The target is a HIT family protein from Streptomyces: MRPGHTLVVPRREIDRWTDADGALLARCVEVAQAIGQGVRRAWDAPRAGLVIAGFEVPHLHIHVAPVWDMSDFDFTRAKPEEDQSALDDAGKKLRAALLELGYEQARDTDRG

The starting nanobody, numbered sequentially along the chain: QVQLVESGGGLVQPGGSLRLSCAASGIISIVFGMGWYRQAPGKQRELVARSEIGGGTKYADSVKGRFTISRDNDKSTVYLQMNSLKPEDTAVYYCNILALESGGIRVEESWGQGTQVTVSS

Predicted starting complex, target first:
């Protein structure tokens, strides 16, 4: 399950979420909540899943994705070679949903 | 890559005012928050002011009533108005932004290089 799978990654170098500062975690969860709203809307999913595993890289990654049943919680199972065009389309879909939900867009990067 | 450029720092006497600006550029799609942090020599970086994801603003207790964060709604610029400055406000001030990158698969926090504020008689 790759489309809609979104990562929330704090810039601060922290490995285990259990070692993270509480304020950092709270902010990460707020972002994850916003992303979850976006993916549910964009994919019309009944739920958004949230997973922190931490086995692949020593840096905190929060996985958020649209989910329909428990098998969708296997976020760590890699899909070989996701098509970059499909990932780009998923990103556009998520962004559109977030804008519809009222999240703000930065504007400086559009066409100059 | 989001790039942040701070400006407006400098030397000011106690009781003075400064207005910091932070302009964001690069590929950004959705902004979840923008804010200011500061770091004095030998101290940890601390929050000064930031926008909250659900709306509203959070200020450090030490600056409430003296500092005001604002944002140009049509632009990717955030400001920090600093009034009644004290020597204890001396620090490097960093802008940051929390945003979904244009590819839509990662939310990351970006930081500027900082601008020095020195409050000294």
């Amino acid at each position: 399950m790759r489309p809609g799978h979104t990562l929330v990654v704090p810039r601060r170098e922290i490995d285990r979420w259990t070692d993270a500062d509480g304020a950092l975690l709270a902010r990460c969860v707020e972002v994850a909540q916003a992303i979850g709203q976006g993916v549910r809307r964009a994919w019309d999913a009944p739920r958004a899943g949230l997973v922190i595993a931490g086995f692949e890289v020593p840096h905190l990654h929060i996985h958020v994705a649209p989910v329909w049943d428990m098998s969708d919680f296997d976020f760590t199972r890699a899909k070989p070679e996701e098509d970059q065009s499909a990932l780009d389309d998923a990103g556009k879909k998520l962004r559109a949903a977030l804008l519809e939900l009222g999240y703000e867009q930065a504007r400086d990067t559009d066409r100059g | 890559q989001v790039q942040l450029v701070e400006s407006g720092g400098g030397l000011v006497q106690p009781g003075g005012s400064l207005r910091l600006s932070c302009a964001a550029s690069g590929i950004i799609s959705i902004v979840f928050g923008m804010g200011w942090y500061r770091q004095a020599p030998g101290k940890q970086r601390e929050l000064v002011a930031r926008s909250e994801i659900g709306g509203g603003t959070k200020y450090a207790d030490s600056v409430k009533g003296r500092f005001t964060i604002s944002r140009d709604n049509d632009k990717s610029t955030v400001y920090l108005q600093m009034n009644s400055l004290k020597p204890e406000d001396t620090a490097v001030y960093y802008c940051n932004i929390l945003a979904l990158e244009s590819g839509g698969i990662r939310v990351e926090e970006s930081w500027g290089q900082g601008t020095q504020v020195t409050v000294s008689s």

All structures and outcomes here are computed rather than measured, so real binding may differ.

## Design 1: S51Q

S51Q makes no appreciable difference to predicted binding. Ser51, in CDR2, only grazes the target's Arg27, and the longer glutamine finds no steady partner. The starting design remains the running best.

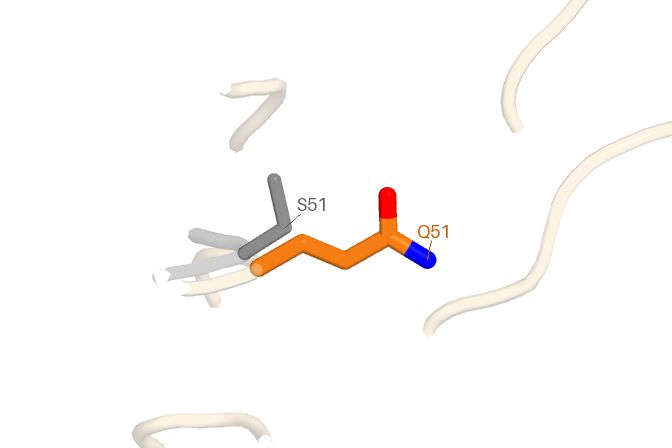
S51Q, with no target residue near enough to draw; close-ups show old side chains gray, new ones orange and target residues blue. Each close-up shows one of several predicted models, with close polar atoms joined by dashes; the discussion ignores those that don't recur across predictions.

## Design 2: I105L

I105L is expected to help. Ile105, in CDR3, holds the target's strand at Leu7 through a backbone hydrogen bond. Leucine keeps that bond and, branching farther from the backbone, also meets the target's Gly4, His5, Thr6, Ala90, Gly91 and Leu94. These contacts accompany the gain without proving its cause. This becomes the running best.

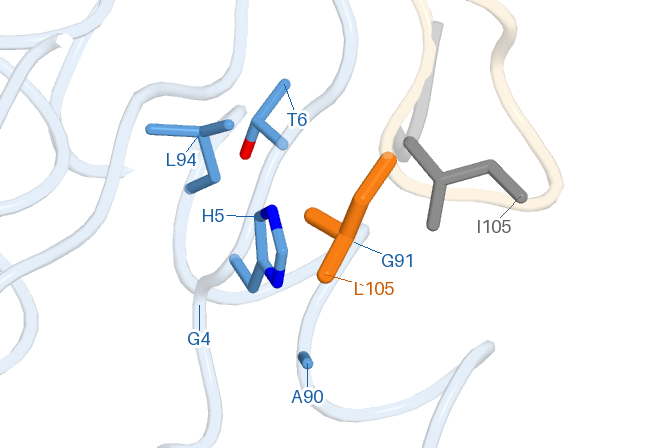
I105L beside target Gly4, His5, Thr6, Ala90, Gly91 and Leu94.

## Design 3: L98M

L98M scores level with the running best and is dropped. At this CDR3 position, flexible methionine rests against the same target residues as leucine, Arg27 and Val31. The binder's Glu109 picks up hydrogen bonds to the backbone of target Val9 and Arg11, with no evident benefit.

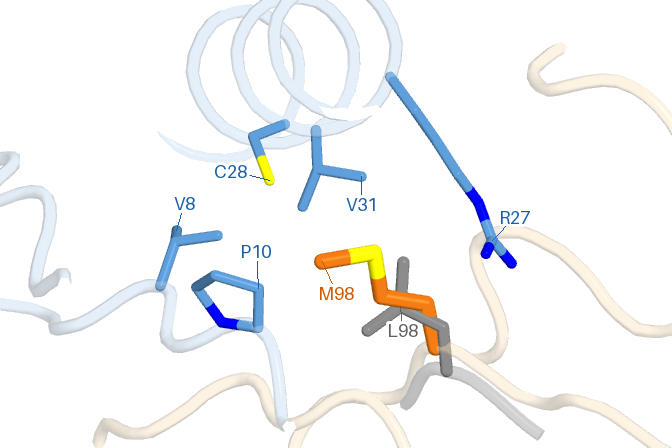
L98M with target Val8, Pro10, Arg27, Cys28 and Val31.

## Design 4: I28V+I30W

I28V+I30W, both in CDR1, is predicted to impair binding. Valine loses Ile28's contact with target Ala106, while tryptophan keeps Ile30's partners, Arg95, Leu98 and Leu99, and adds Glu104. Neighboring binder residues Ser29 and Val31 lose their backbone bonds to target Ala106 and Glu104. The bulky ring may displace the loop, but neither mutation is isolated, and both are discarded.

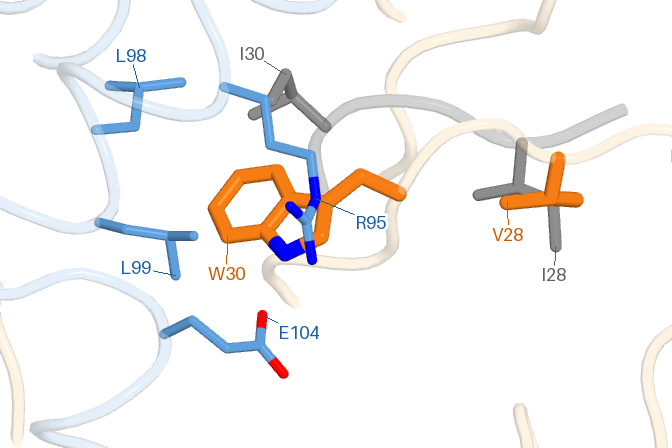
I28V+I30W near target Arg95, Leu98, Leu99 and Glu104, with the old binder overlaid on the new pose.

## Design 5: V107N

V107N scores far below the running best and is rejected. The binder's Val107, in CDR3, pairs its backbone with target Leu7 and Val9 and sets its side chain against Val8, Val31 and Ile35. With asparagine, no reliable complex is predicted. Valine suits both a strand and greasy surroundings, whereas a polar amide would probably be buried without partners.

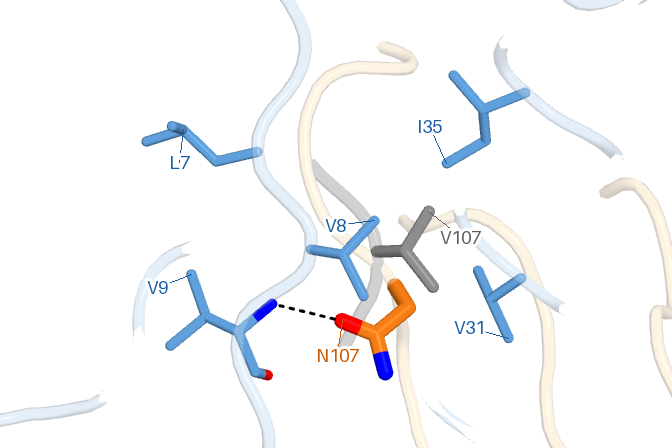
V107N with target Leu7, Val8, Val9, Val31 and Ile35.

## Design 6: I28L

With I28L, predicted binding is essentially unchanged, so Ile28 stays. Isoleucine lies against target Ala106, while leucine only brushes Gln105 and Ala106. That contact seems to contribute little.

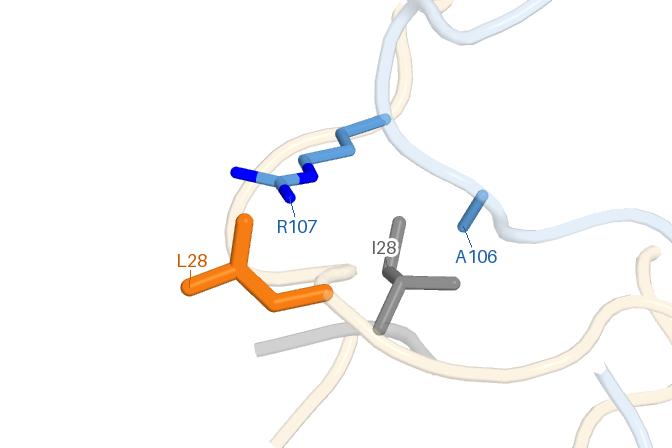
I28L near target Ala106 and Arg107.

## Design 7: L105G

L105G ties with the running best. Glycine gives up all of leucine's side-chain packing but keeps the backbone bond to target Leu7. The binder shifts, trading CDR1's backbone bonds for new contacts from Ile30 and Phe32, including target Leu94 and Leu98. Those may compensate, but packing alone does not explain leucine's earlier advantage. Leu105 is retained.

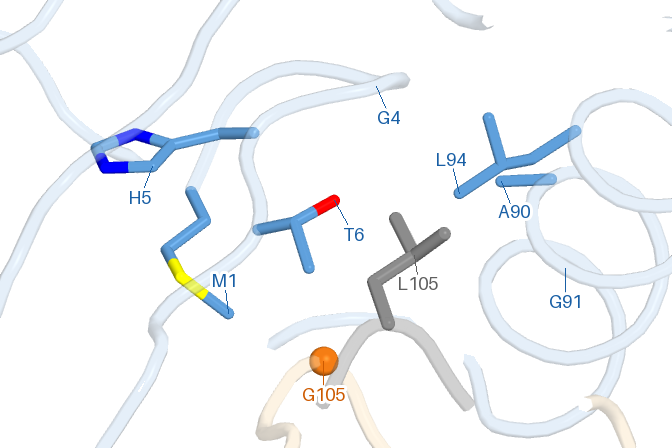
L105G with target Gly4, His5, Thr6, Ala90, Gly91 and Leu94.

## Design 8: L98F

L98F is predicted to improve binding. Phenylalanine keeps leucine's contacts with target Arg27 and Val31 and extends to Val8, Pro10 and Cys28, spanning the space between strand and helix. The binder's Glu109 gains the same bonds it did with methionine, which brought no benefit then, so the broad ring filling a largely nonpolar site is the likelier cause. The running best now carries I105L+L98F.

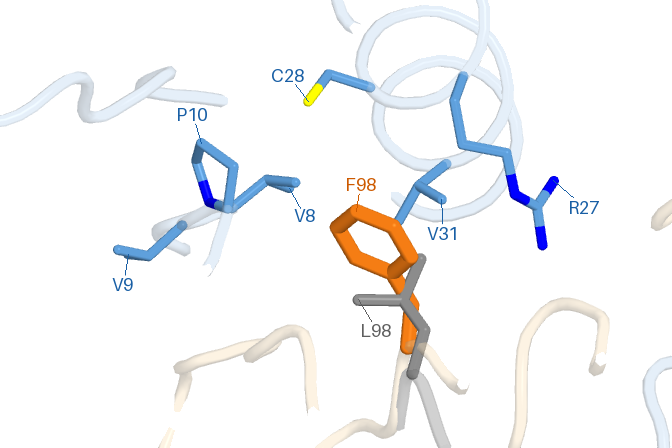
L98F among target Val8, Val9, Pro10, Arg27, Cys28 and Val31.

## Design 9: I28T

I28T is expected neither to help nor to hurt. By now Ile28 only skims target Asp108, and threonine settles against Gln105 and Arg107. The binder's Lys75 gains a salt bridge to target Glu104, while its Ser76 loses a hydrogen bond to Arg107. Position 28 again looks tolerant, and the running best stands.

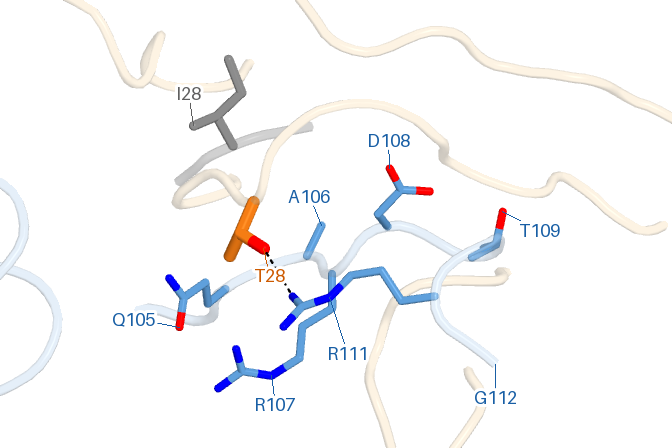
I28T beside the target's tail, including Gln105, Arg107 and Asp108.

## Design 10: I30E

I30E is expected to hurt and is not kept. Ile30 lies against target Arg95, Leu98, Leu99, Glu104 and Gln105, but glutamate retains only Gln105, and two CDR1 backbone bonds disappear. A charged group is probably a poor match for the leucines, and Glu104 may repel it.

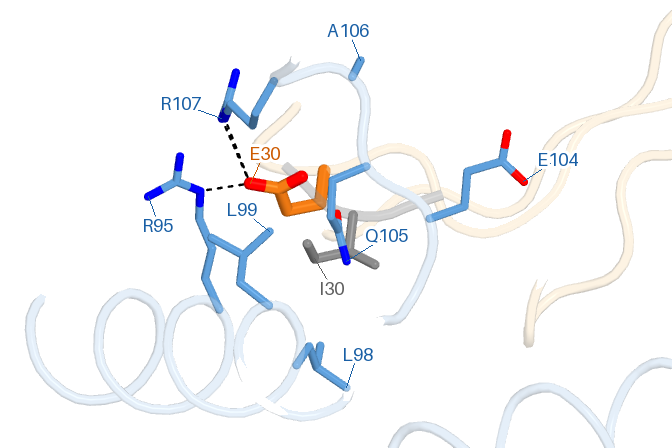
I30E with target Arg95, Leu98, Leu99, Glu104 and Gln105.

## Design 11: F32L+L105V

F32L+L105V scores about the same as the running best. In CDR1, Phe32 covers target Val31, Ala34, Ile35, Leu98 and Tyr103, whereas leucine reaches only Ile35. Val105 also touches less of the target than Leu105, though the backbone bond to Leu7 survives. Gains elsewhere, including a salt bridge from binder Glu108 to target Arg11, may offset these losses. Neither mutation is adopted.

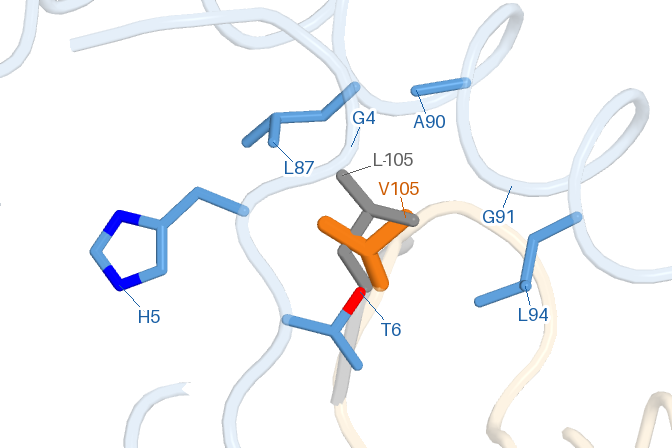
L105V with target Gly4, His5, Thr6, Leu87, Ala90, Gly91 and Leu94.

## Design 12: S29T+T57L

S29T+T57L scores above the running best and replaces it. Ser29, in CDR1, hydrogen-bonds to target Arg95 and Ala106, while threonine, with its extra methyl, instead leans on the helix at Gly91, Lys92 and Arg95. Position 57, in CDR2, has no steady target contact before or after.

Elsewhere, binder Ile30 moves onto target Leu94, Arg50 forms a salt bridge with target Glu30, and Gly103 bonds through its backbone to target Asp88. Closer seating against the helix is a plausible explanation, but the credit cannot be divided between the mutations.

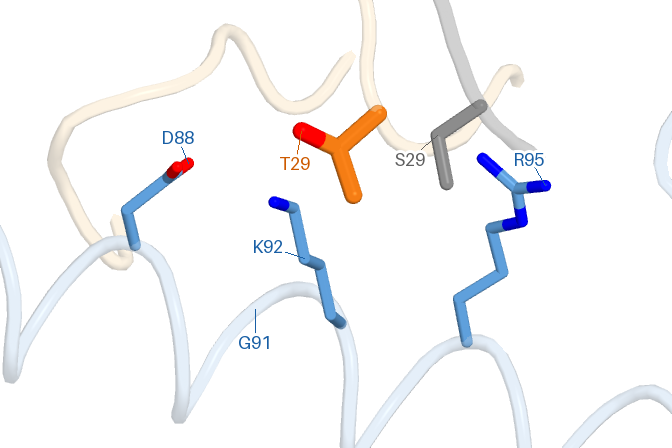
S29T with target Asp88, Gly91, Lys92 and Arg95.

## Design 13: F98I

F98I is predicted to weaken binding, so Phe98 stays. Of the ring's target partners, Val8, Arg27, Cys28 and Val31, isoleucine keeps only Arg27. The binder's Glu109 also loses its hold on target Val9, Pro10 and Arg11. Being hydrophobic is apparently not enough here without the reach to fill the site.

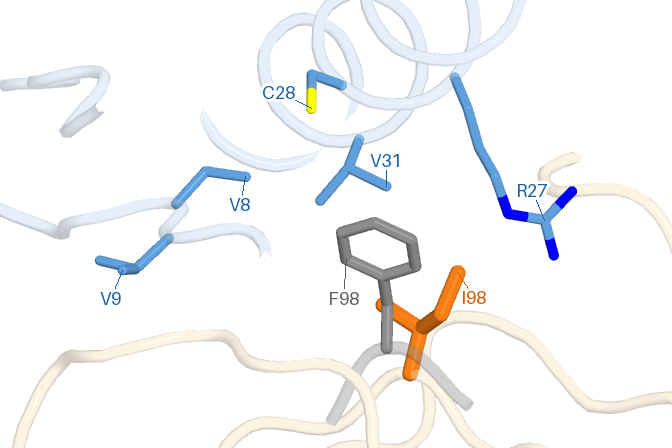
F98I with target Val8, Val9, Arg27, Cys28 and Val31.

## Design 14: R50P

R50P is expected to hurt badly and is discarded. The binder's Arg50 lies against target Arg27, despite their like charges, and forms a salt bridge with Glu30. Proline makes no steady contact, and the binder shifts. Proline also lacks a backbone NH and may distort the strand leading into CDR2, so the lost salt bridge may be only part of the cost.

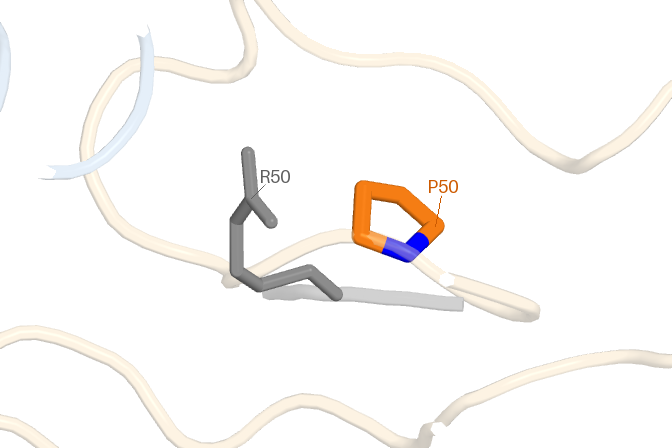
R50P, with the old binder overlaid on the new pose and no target residue near enough to draw.

## Design 15: G54V+V107Y

G54V+V107Y falls far below the running best, yielding no dependable model of the complex. Gly54, in CDR2, only grazes target Tyr103 and Glu104, while binder Val107 pairs with the target strand and touches Ile35. Tyrosine may be too large there, though valine could equally strain a loop built around glycine. Neither is kept.

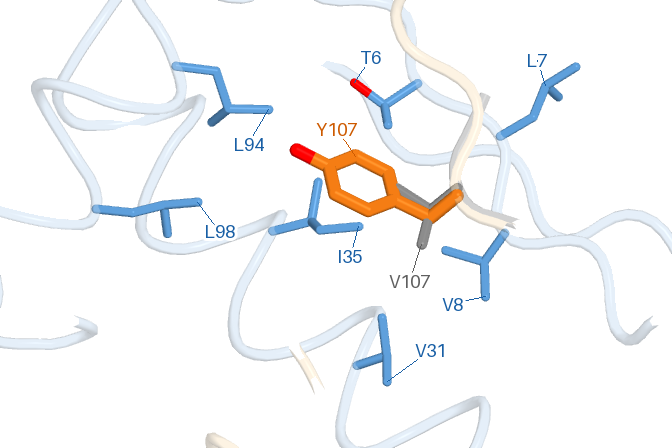
V107Y with target Thr6, Leu7, Val8, Val31, Ile35, Leu94 and Leu98.

## Design 16: V31S+G103N

V31S+G103N is predicted to impair binding and is dropped. The binder's Val31, in CDR1, barely reaches target Gln105, and serine gains a backbone bond to Glu104. In CDR3, Gly103 bonds through its backbone to target Gln84 and Asp88, whereas asparagine merely brushes Leu87 and Gly91. The binder shifts and Arg50 loses its salt bridge. The loop may need glycine's flexibility, though the pairing leaves that uncertain.

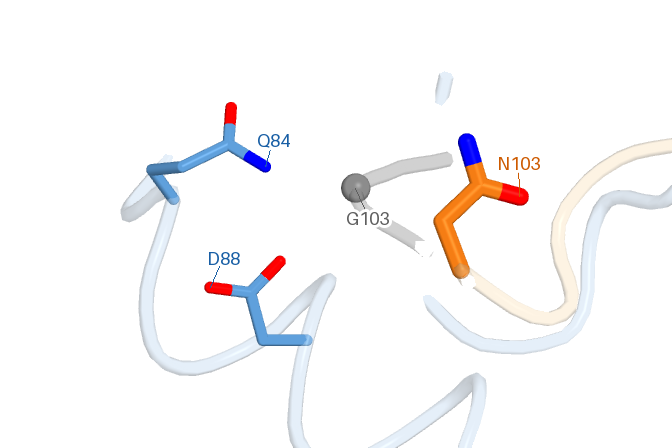
G103N near target Gln84 and Asp88.

## What the predictions favor

The overall best is design 12, carrying S29T+T57L+L98F+I105L. It scores far above the start, with a confidently predicted interface.

Its sequence: QVQLVESGGGLVQPGGSLRLSCAASGIITIVFGMGWYRQAPGKQRELVARSEIGGGLKYADSVKGRFTISRDNDKSTVYLQMNSLKPEDTAVYYCNIFALESGGLRVEESWGQGTQVTVSS

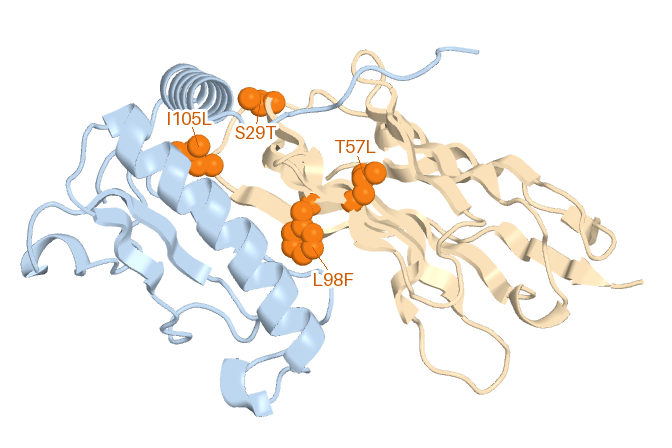
The final complex, target pale blue and binder pale orange, with side chains changed from the start as orange spheres.

The predictions favor a CDR3 that pairs with the target's strand at Leu7 and Val9, through the backbones of binder residues 105, 107 and 109. Position 107 appears to need a compact hydrophobe like valine. Position 98 does best with phenylalanine, bridging target Val8 and the helix at Arg27, Cys28 and Val31. Leucine beats isoleucine at 105, but a large side chain is not essential there.

In CDR1, the predictions favor isoleucine at 30 against target Leu94 and Leu98, and threonine at 29, tested only alongside T57L. Binder Phe32 covers a hydrophobic patch but may be replaceable, and positions 28 and 51 look tolerant. Arg50, facing target Glu30, is worth keeping, as probably is Gly103.

The mutations to avoid are asparagine at 107, glutamate at 30, isoleucine at 98 and proline at 50. Large aromatics at 30 and 107 are also suspect, although each was tried only with a second mutation.